The target is WcaF, a putative acyl transferase from Pseudomonadota. Its site is a run of short strands and loops that offers both exposed backbone and hydrophobic side chains.

Target sequence: MGDDAVLYTLGDITIGAHAVISQKSYLCTGSHDYASQHFDINATPIVVGAKCWLATDVFVAPGVTIGDGTVVGARSSVFKSLPANVVCRGNPAVVTRERVEKVTP

The starting design is an 88-residue minibinder: SEIRIIIIMRDGVTTFRIEAFGASSREIRYAKRVQEELIALVRELARASSPLRRRRIQRRMRRLMREAAAGGVISFELSEEFERFLNN

Structure prediction before any mutation:
């Protein structure tokens, strides 16, 4: 028996403190379809930073990190990681401006 | 087959992970659906201020986990902080 044990790992979903994830938003960590042997376990984690606000119906692709304090507009699709403290929107989501309500530098 | 749903809460940050060993596609899809429901309930509980609403959400979360584990395939690994969140 040459087969090793098969472990499928779906990527972690980490939600930072005080983050708001509004209705119908979907955090997609990808597929388990290739973690067949003992070595091809790929984690495609999603990280939603602290104090982020994901508005209604936001899609987040596998492997995306959304930096702390970032706002993602309604119905946006996030395919690439976003920096902290920005406002992003669109499909694909792009940074449109810095977040106005910075509390401290 | 074996599926573990791991939930780690630390300083208000919550991480959800699924590890599956020898599980079928159907079993994994079910586990993903359970995880999605738990994420929604964790979010609801974090926003709830009414003691009655909080207790109702906590009961729903516990029931969901019991039902998911009943088949013998899914088990849960919960951090101490998450256990407090779930029961207090």
């Amino acid at each position: 028996m040459g087969d090793d044990a098969v472990l499928y790992t779906l990527g972690d979903i980490t939600i930072g403190a005080h983050a708001v994830i509004s209705q119908k938003s979907y955090l997609c960590t990808g597929s388990h379809d290739y973690a067949s042997q003992h070595f091809d376990i790929n984690a495609t984690p999603i990280v939603v930073g602290a104090k982020c606000w994901l508005a209604t119906d936001v899609f987040v692709a596998p492997g995306v990190t959304i930096g702390d304090g970032t706002v993602v507009g309604a119905r946006s699709s996030v395919f690439k990681s976003l920096p902290a403290n920005v406002v992003c929107r669109g499909n694909p989501a792009v940074v449109t401006r810095e977040r106005v309500e910075k509390v401290t530098p | 087959s074996e599926i573990r749903i791991i939930i780690i809460m630390r300083d208000g940050v919550t991480t959800f992970r699924i590890e599956a060993f020898g599980a079928s596609s159907r079993e994994i899809r079910y586990a993903k659906r359970v995880q999605e429901e738990l994420i929604a309930l964790v979010r609801e509980l974090a926003r709830a201020s009414s003691p009655l609403r909080r207790r109702r959400i906590q009961r729903r979360m516990r029931r969901l986990m019991r039902e998911a584990a009943a088949g013998g395939v899914i088990s849960f690994e919960l951090s101490e902080e998450f256990e407090r969140f779930l029961n207090n």

The binder's second strand pairs with the target's backbone between Tyr8 and Ile15, while its first helix lies across target side chains including Leu10, Ile13, Ile21 and Tyr26. Nothing here is measured: every structure and outcome is a computed prediction. Each mutant is made from, and compared with, the best design so far, called the baseline.

Does Thr14→Val, at a binder strand residue that shares a backbone hydrogen bond with the target's Ile15, strengthen binding?

No, predicted binding gets weaker, and the mutant cannot be placed reliably on the target. Valine is similar in shape to threonine, so the missing hydroxyl may matter, though the backbone contact does not explain why.

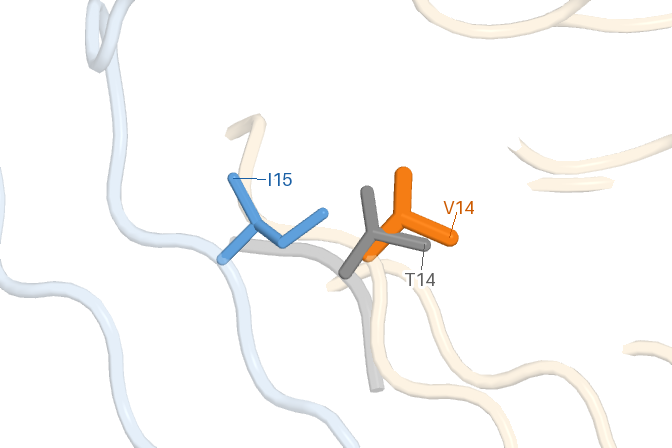
Thr14→Val overlaid on the baseline pose near target Ile15, with the old side chain gray, the new one orange and the target blue. Here and below, any dashes link polar atoms that lie close in one sampled model; the text counts only contacts that most of the models share.

Would Arg17→Ile make the binder better, given that this strand arginine rests against the target's Asp12 and forms a salt bridge with it?

Probably not; it looks worse, and its modelled position is uncertain. Isoleucine suits a strand but cannot pair with a carboxylate, so the lost salt bridge is a likely cause.

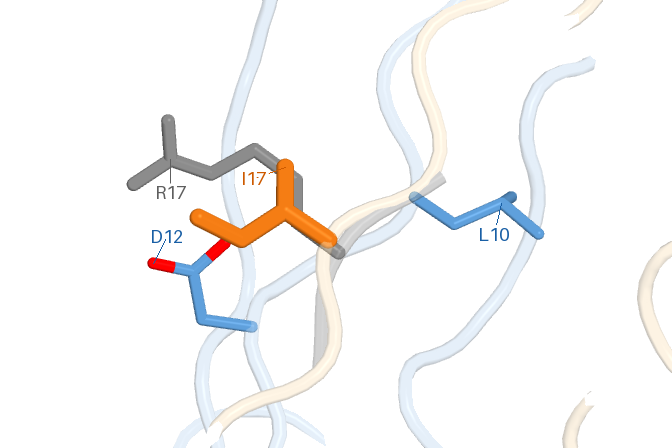
Arg17→Ile overlaid on the baseline pose, with target Leu10 and Asp12.

Does Glu19→Phe, at a strand position that only grazes the target's Leu7, Tyr8 and Thr9, strengthen or weaken the complex?

It is predicted to weaken it, and no dependable arrangement emerges. The glutamate's faint contacts offer little explanation.

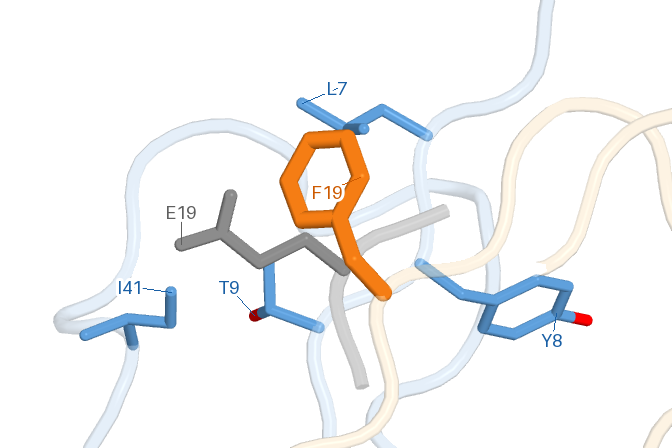
Glu19→Phe, with target Leu7, Tyr8, Thr9 and Ile41.

Could Lys32→Gln, where the binder's helix leans on the target's Leu10, weaken the interaction?

Unlikely; the prediction is a stronger interaction, and this mutant becomes the baseline. Glutamine keeps the Leu10 contact. A neutral amide may be easier to hold beside a hydrophobic side chain than a charged amine.

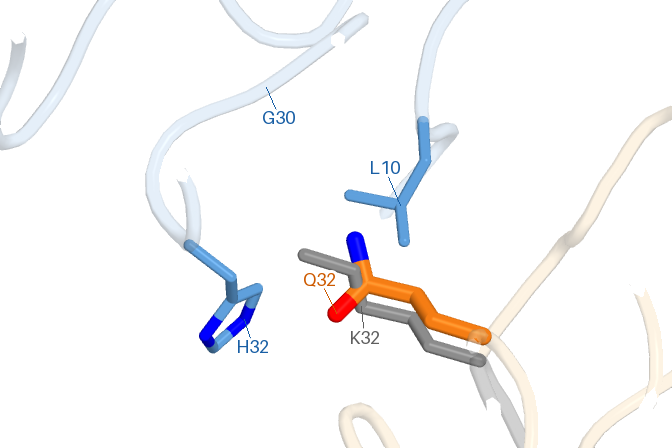
Lys32→Gln, with target Leu10, Gly30 and His32.

Is Gln32→Leu, replacing the glutamine now against the target's Leu10, a better binder, a worse one, or equivalent?

A worse binder, by prediction, so glutamine stays. Leucine still meets Leu10, and the contacts do not account for the difference. Perhaps this spot remains partly exposed to water and suits a neutral polar group.

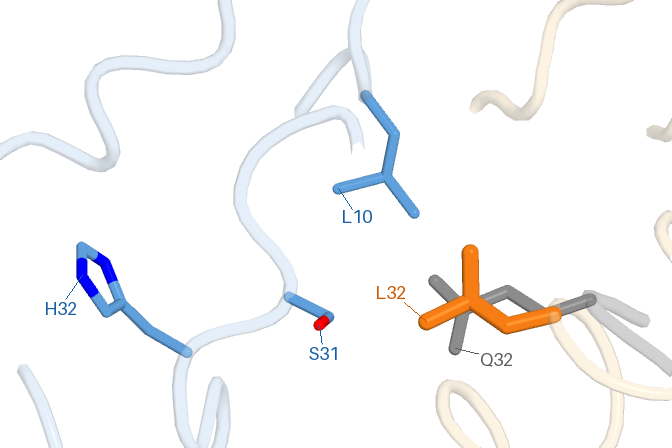
Gln32→Leu, with target Leu10, Ser31 and His32.

Does Phe16→Met, at a strand residue whose backbone hydrogen-bonds to that of the target's Ile13, impair binding?

Yes, predicted binding is severely impaired, and the binder has no well-defined placement. Methionine offers the same backbone groups, which suggests that the ring's bulk or rigidity helps seat the strand.

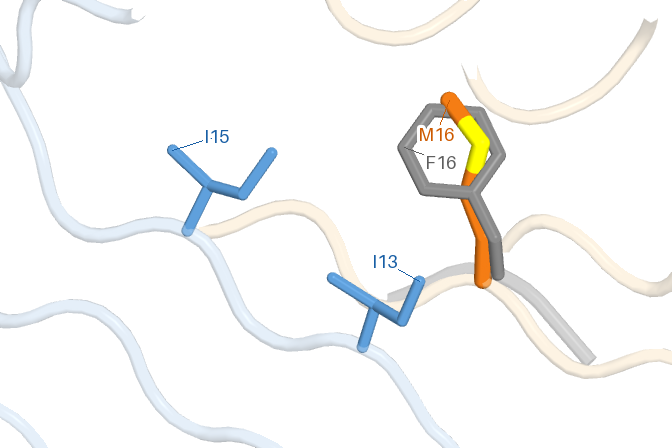
Phe16→Met, with target Ile13 and Ile15.

Does Ala20→Tyr, where the binder's strand pairs with the backbone of the target's Tyr8, strengthen binding?

No, computed binding gets much weaker, with no trustworthy model of the complex. A large, rigid ring may not fit where the two backbones come so close.

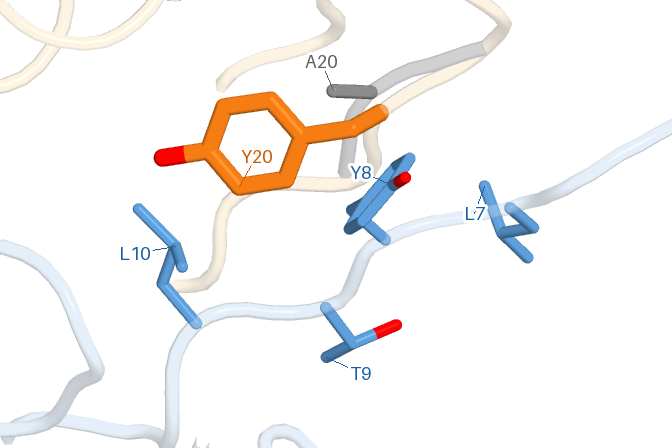
Ala20→Tyr overlaid on the baseline pose, with target Leu7, Tyr8, Thr9 and Leu10.

Would Arg17→Asn make the binder better, when the baseline's arginine lies against the target's Thr9 and Asp12 and salt-bridges the latter?

Probably not; it looks far worse, and the prediction leaves its placement in doubt. Asparagine is polar but short and neutral. Together with the isoleucine mutant, this points to a need for arginine's charge, its reach, or both.

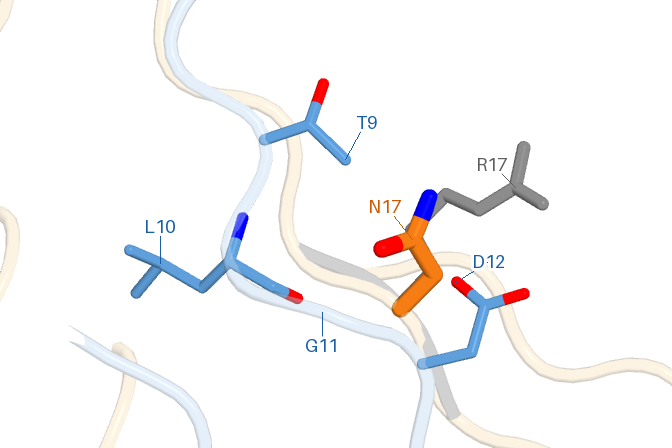
Arg17→Asn overlaid on the baseline pose, with target Thr9, Leu10, Gly11 and Asp12.

With Gln32 in the binder, and its Glu19 still just brushing the target's Leu7, Tyr8 and Thr9, does Glu19→Phe strengthen or weaken the complex?

It greatly weakens the predicted complex, which again has no reliable structure. Making few contacts does not mean that a position will accept any side chain.

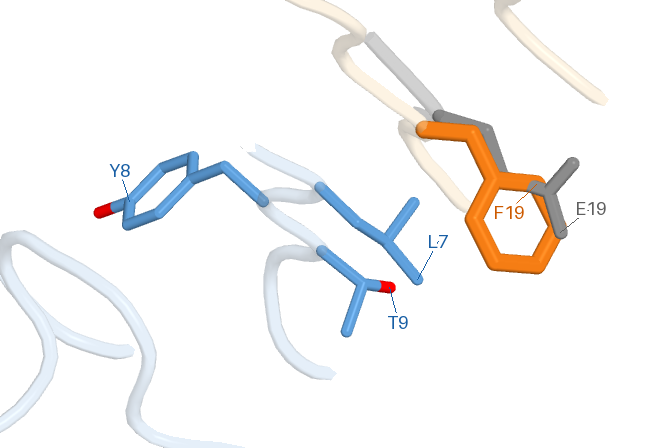
Glu19→Phe, with target Leu7, Tyr8 and Thr9.

Could Gly22→Ser, in a binder loop that scarcely reaches the target's Val6, weaken the interaction?

Unlikely; it is expected to stay similar, and the baseline keeps glycine. The serine makes a backbone hydrogen bond with Val6, but that bond needs no side chain, and the added hydroxyl seems to bring little.

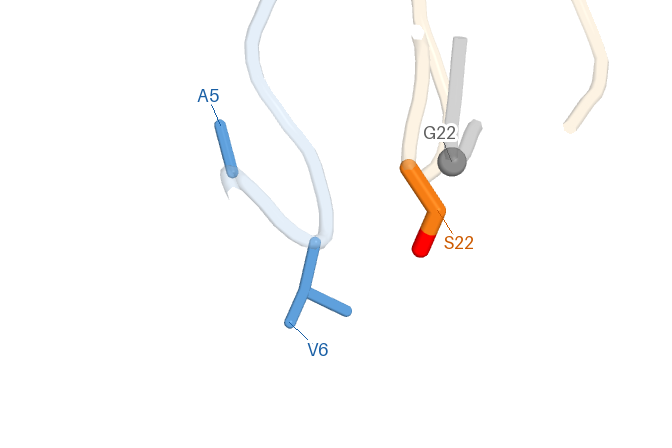
Gly22→Ser, with target Ala5 and Val6.

How does Ala20→Met rate, at the strand position backbone-bonded to the target's Tyr8: better, worse, or equivalent?

Equivalent in the prediction, so alanine stays. Methionine keeps the backbone bond and lies along the target's Tyr8, Thr9 and Leu10, while Thr9 trades its contact with binder Arg17 for one with Glu19. A flexible chain can probably find room where tyrosine cannot, though the extra contact brings no net gain.

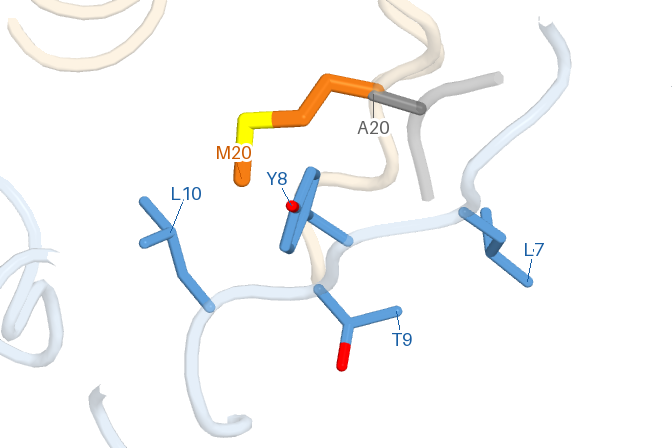
Ala20→Met, with target Leu7, Tyr8, Thr9 and Leu10.

Does Phe16→Leu, at the strand residue paired with the backbone of the target's Ile13, impair binding?

Yes, modelled binding is impaired, although the bond to Ile13 survives. Since both leucine and methionine fall short, hydrophobicity alone seems insufficient, and phenylalanine's size or flat shape probably counts.

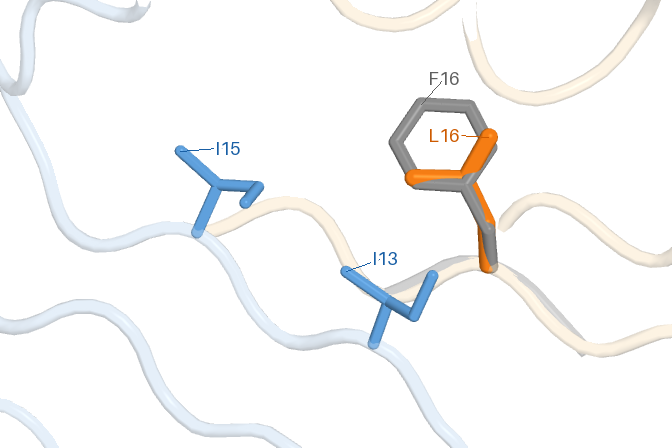
Phe16→Leu, with target Ile13 and Ile15.

Does Glu36→Asn, at a helix residue resting on the target's Tyr26, strengthen binding?

Yes, it greatly strengthens predicted binding and is carried forward. Asparagine touches the target's Tyr26 and Leu27 and hydrogen-bonds to the Leu27 backbone. Elsewhere, binder Ile39 gains contact with target Ile21, while binder Arg17 loses its close packing against Asp12. Unlike glutamate, the short, neutral amide can both donate and accept hydrogen bonds, which probably suits the exposed backbone and may let the helix settle closer.

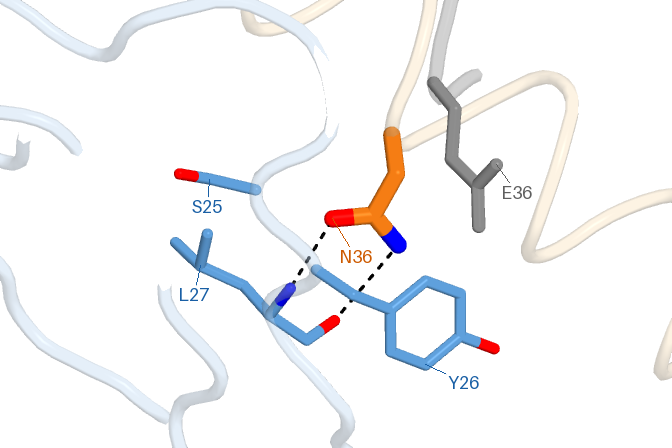
Glu36→Asn, with target Ser25, Tyr26 and Leu27.

Would Gln32→Leu, at the helix contact with the target's Leu10, make the binder better now that Asn36 sits a turn away?

Probably not; it again looks worse in the prediction. Leucine keeps the Leu10 contact and binder Arg17 regains its packing against Asp12, but binder Ile39 loses the target's Ile21. The branched side chain may shift the helix unfavorably.

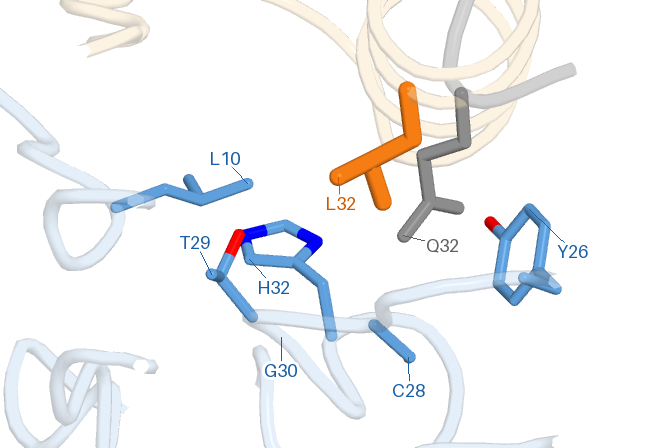
Gln32→Leu, with target Leu10, Tyr26, Cys28, Thr29, Gly30 and His32.

Does Arg33→Glu, reversing the charge of a helix residue that only skims the target's Tyr26, strengthen or weaken the complex?

It is predicted to do neither, and arginine stays. Glutamate's contact with Tyr26 is just as faint, so charge at this peripheral position seems to matter little.

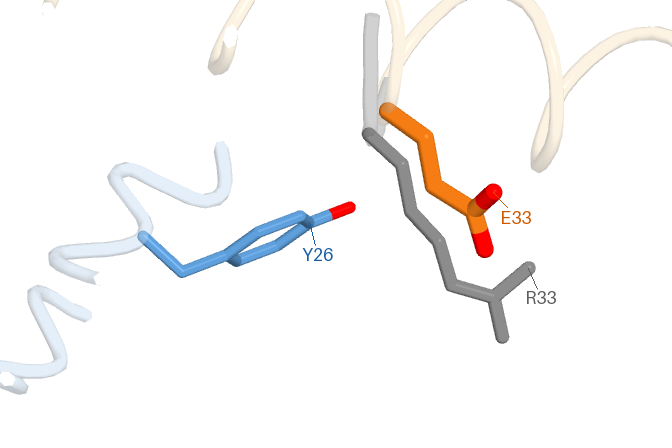
Arg33→Glu, with target Tyr26.

Could Arg43→Ser weaken the interaction, given that this helix arginine lies on the target's Ile15 and Ile21 and hydrogen-bonds to the backbone of its Ala19?

Unlikely; it is expected to strengthen it, and the mutation joins the baseline. Serine sits against the target's Val20 and Ile21 and hydrogen-bonds to the Ile21 backbone, while binder Val13 picks up contact with target Gly16. A small hydroxyl group may satisfy the backbone without confining a long, charged side chain among hydrophobic ones.

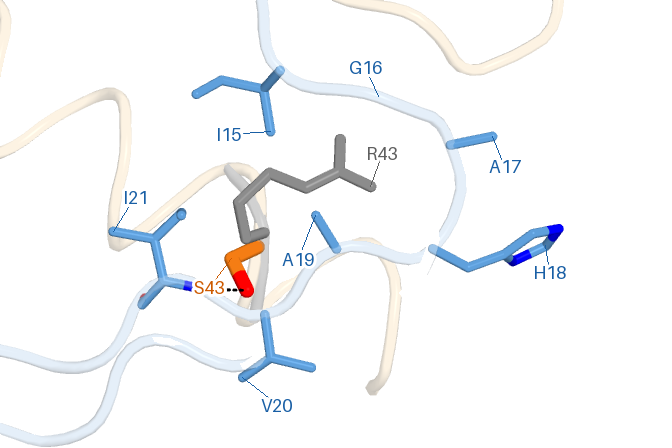
Arg43→Ser, with the target's residues from Ile15 through Ile21.

Is Arg29→Ser, at a helix residue in glancing contact with the target's His32, a better binder, a worse one, or equivalent?

Equivalent, as computed, so the baseline stands. Serine makes no lasting contact with the target, and binder Ala20 loses its packing against target Tyr8. Neither lost contact appears to contribute much.

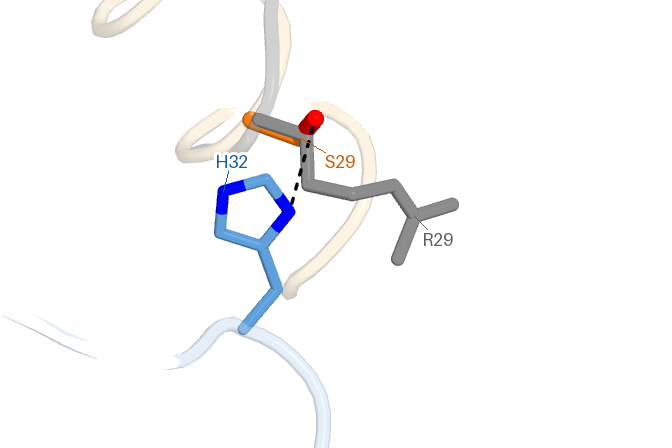
Arg29→Ser, with target His32.

Which design comes out best overall?

The one carrying Lys32→Gln, Glu36→Asn and Arg43→Ser. It is predicted to bind far better than the starting design, and its interface is modelled with confidence.

Its sequence: SEIRIIIIMRDGVTTFRIEAFGASSREIRYAQRVQNELIALVSELARASSPLRRRRIQRRMRRLMREAAAGGVISFELSEEFERFLNN

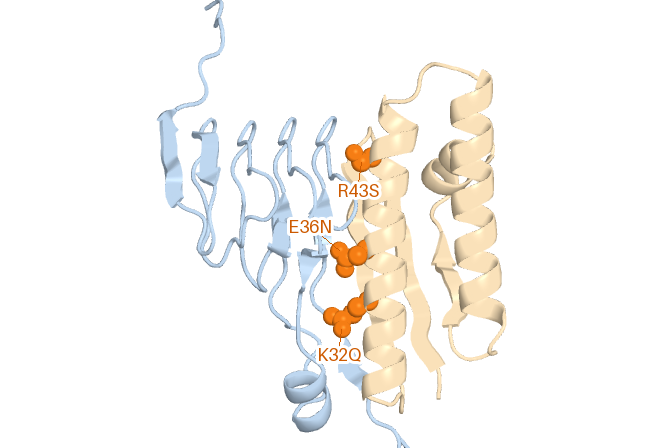
The whole final complex, with the target pale blue, the binder pale orange and the side chains that differ from the start as orange spheres.

What does this target want from a binder?

The predictions favor a strand that pairs with the target's backbone, joining binder Thr14, Phe16, Ile18 and Ala20 to target Ile15, Ile13, Leu10 and Tyr8, respectively. Along that strand they prefer threonine to valine at position 14, phenylalanine at 16, and arginine at 17 to meet the target's Asp12. Position 20 takes either small alanine or flexible methionine.

On the binder's helix they favor neutral polar side chains: Gln32 against target Leu10, and the short Asn36 and Ser43 hydrogen-bonding to the target's backbone at Leu27 and Ile21. Binder Ile28 and Ile39 add hydrophobic contact, the first with target Tyr8 and the second with Ile13 and Ile21, though no mutant tests them.

The predictions argue against phenylalanine at binder position 19, tyrosine at 20, leucine at 32, and the original long, charged residues at 32, 36 and 43. Positions 22, 29 and 33 tolerate the mutations tried, with no expected gain in binding.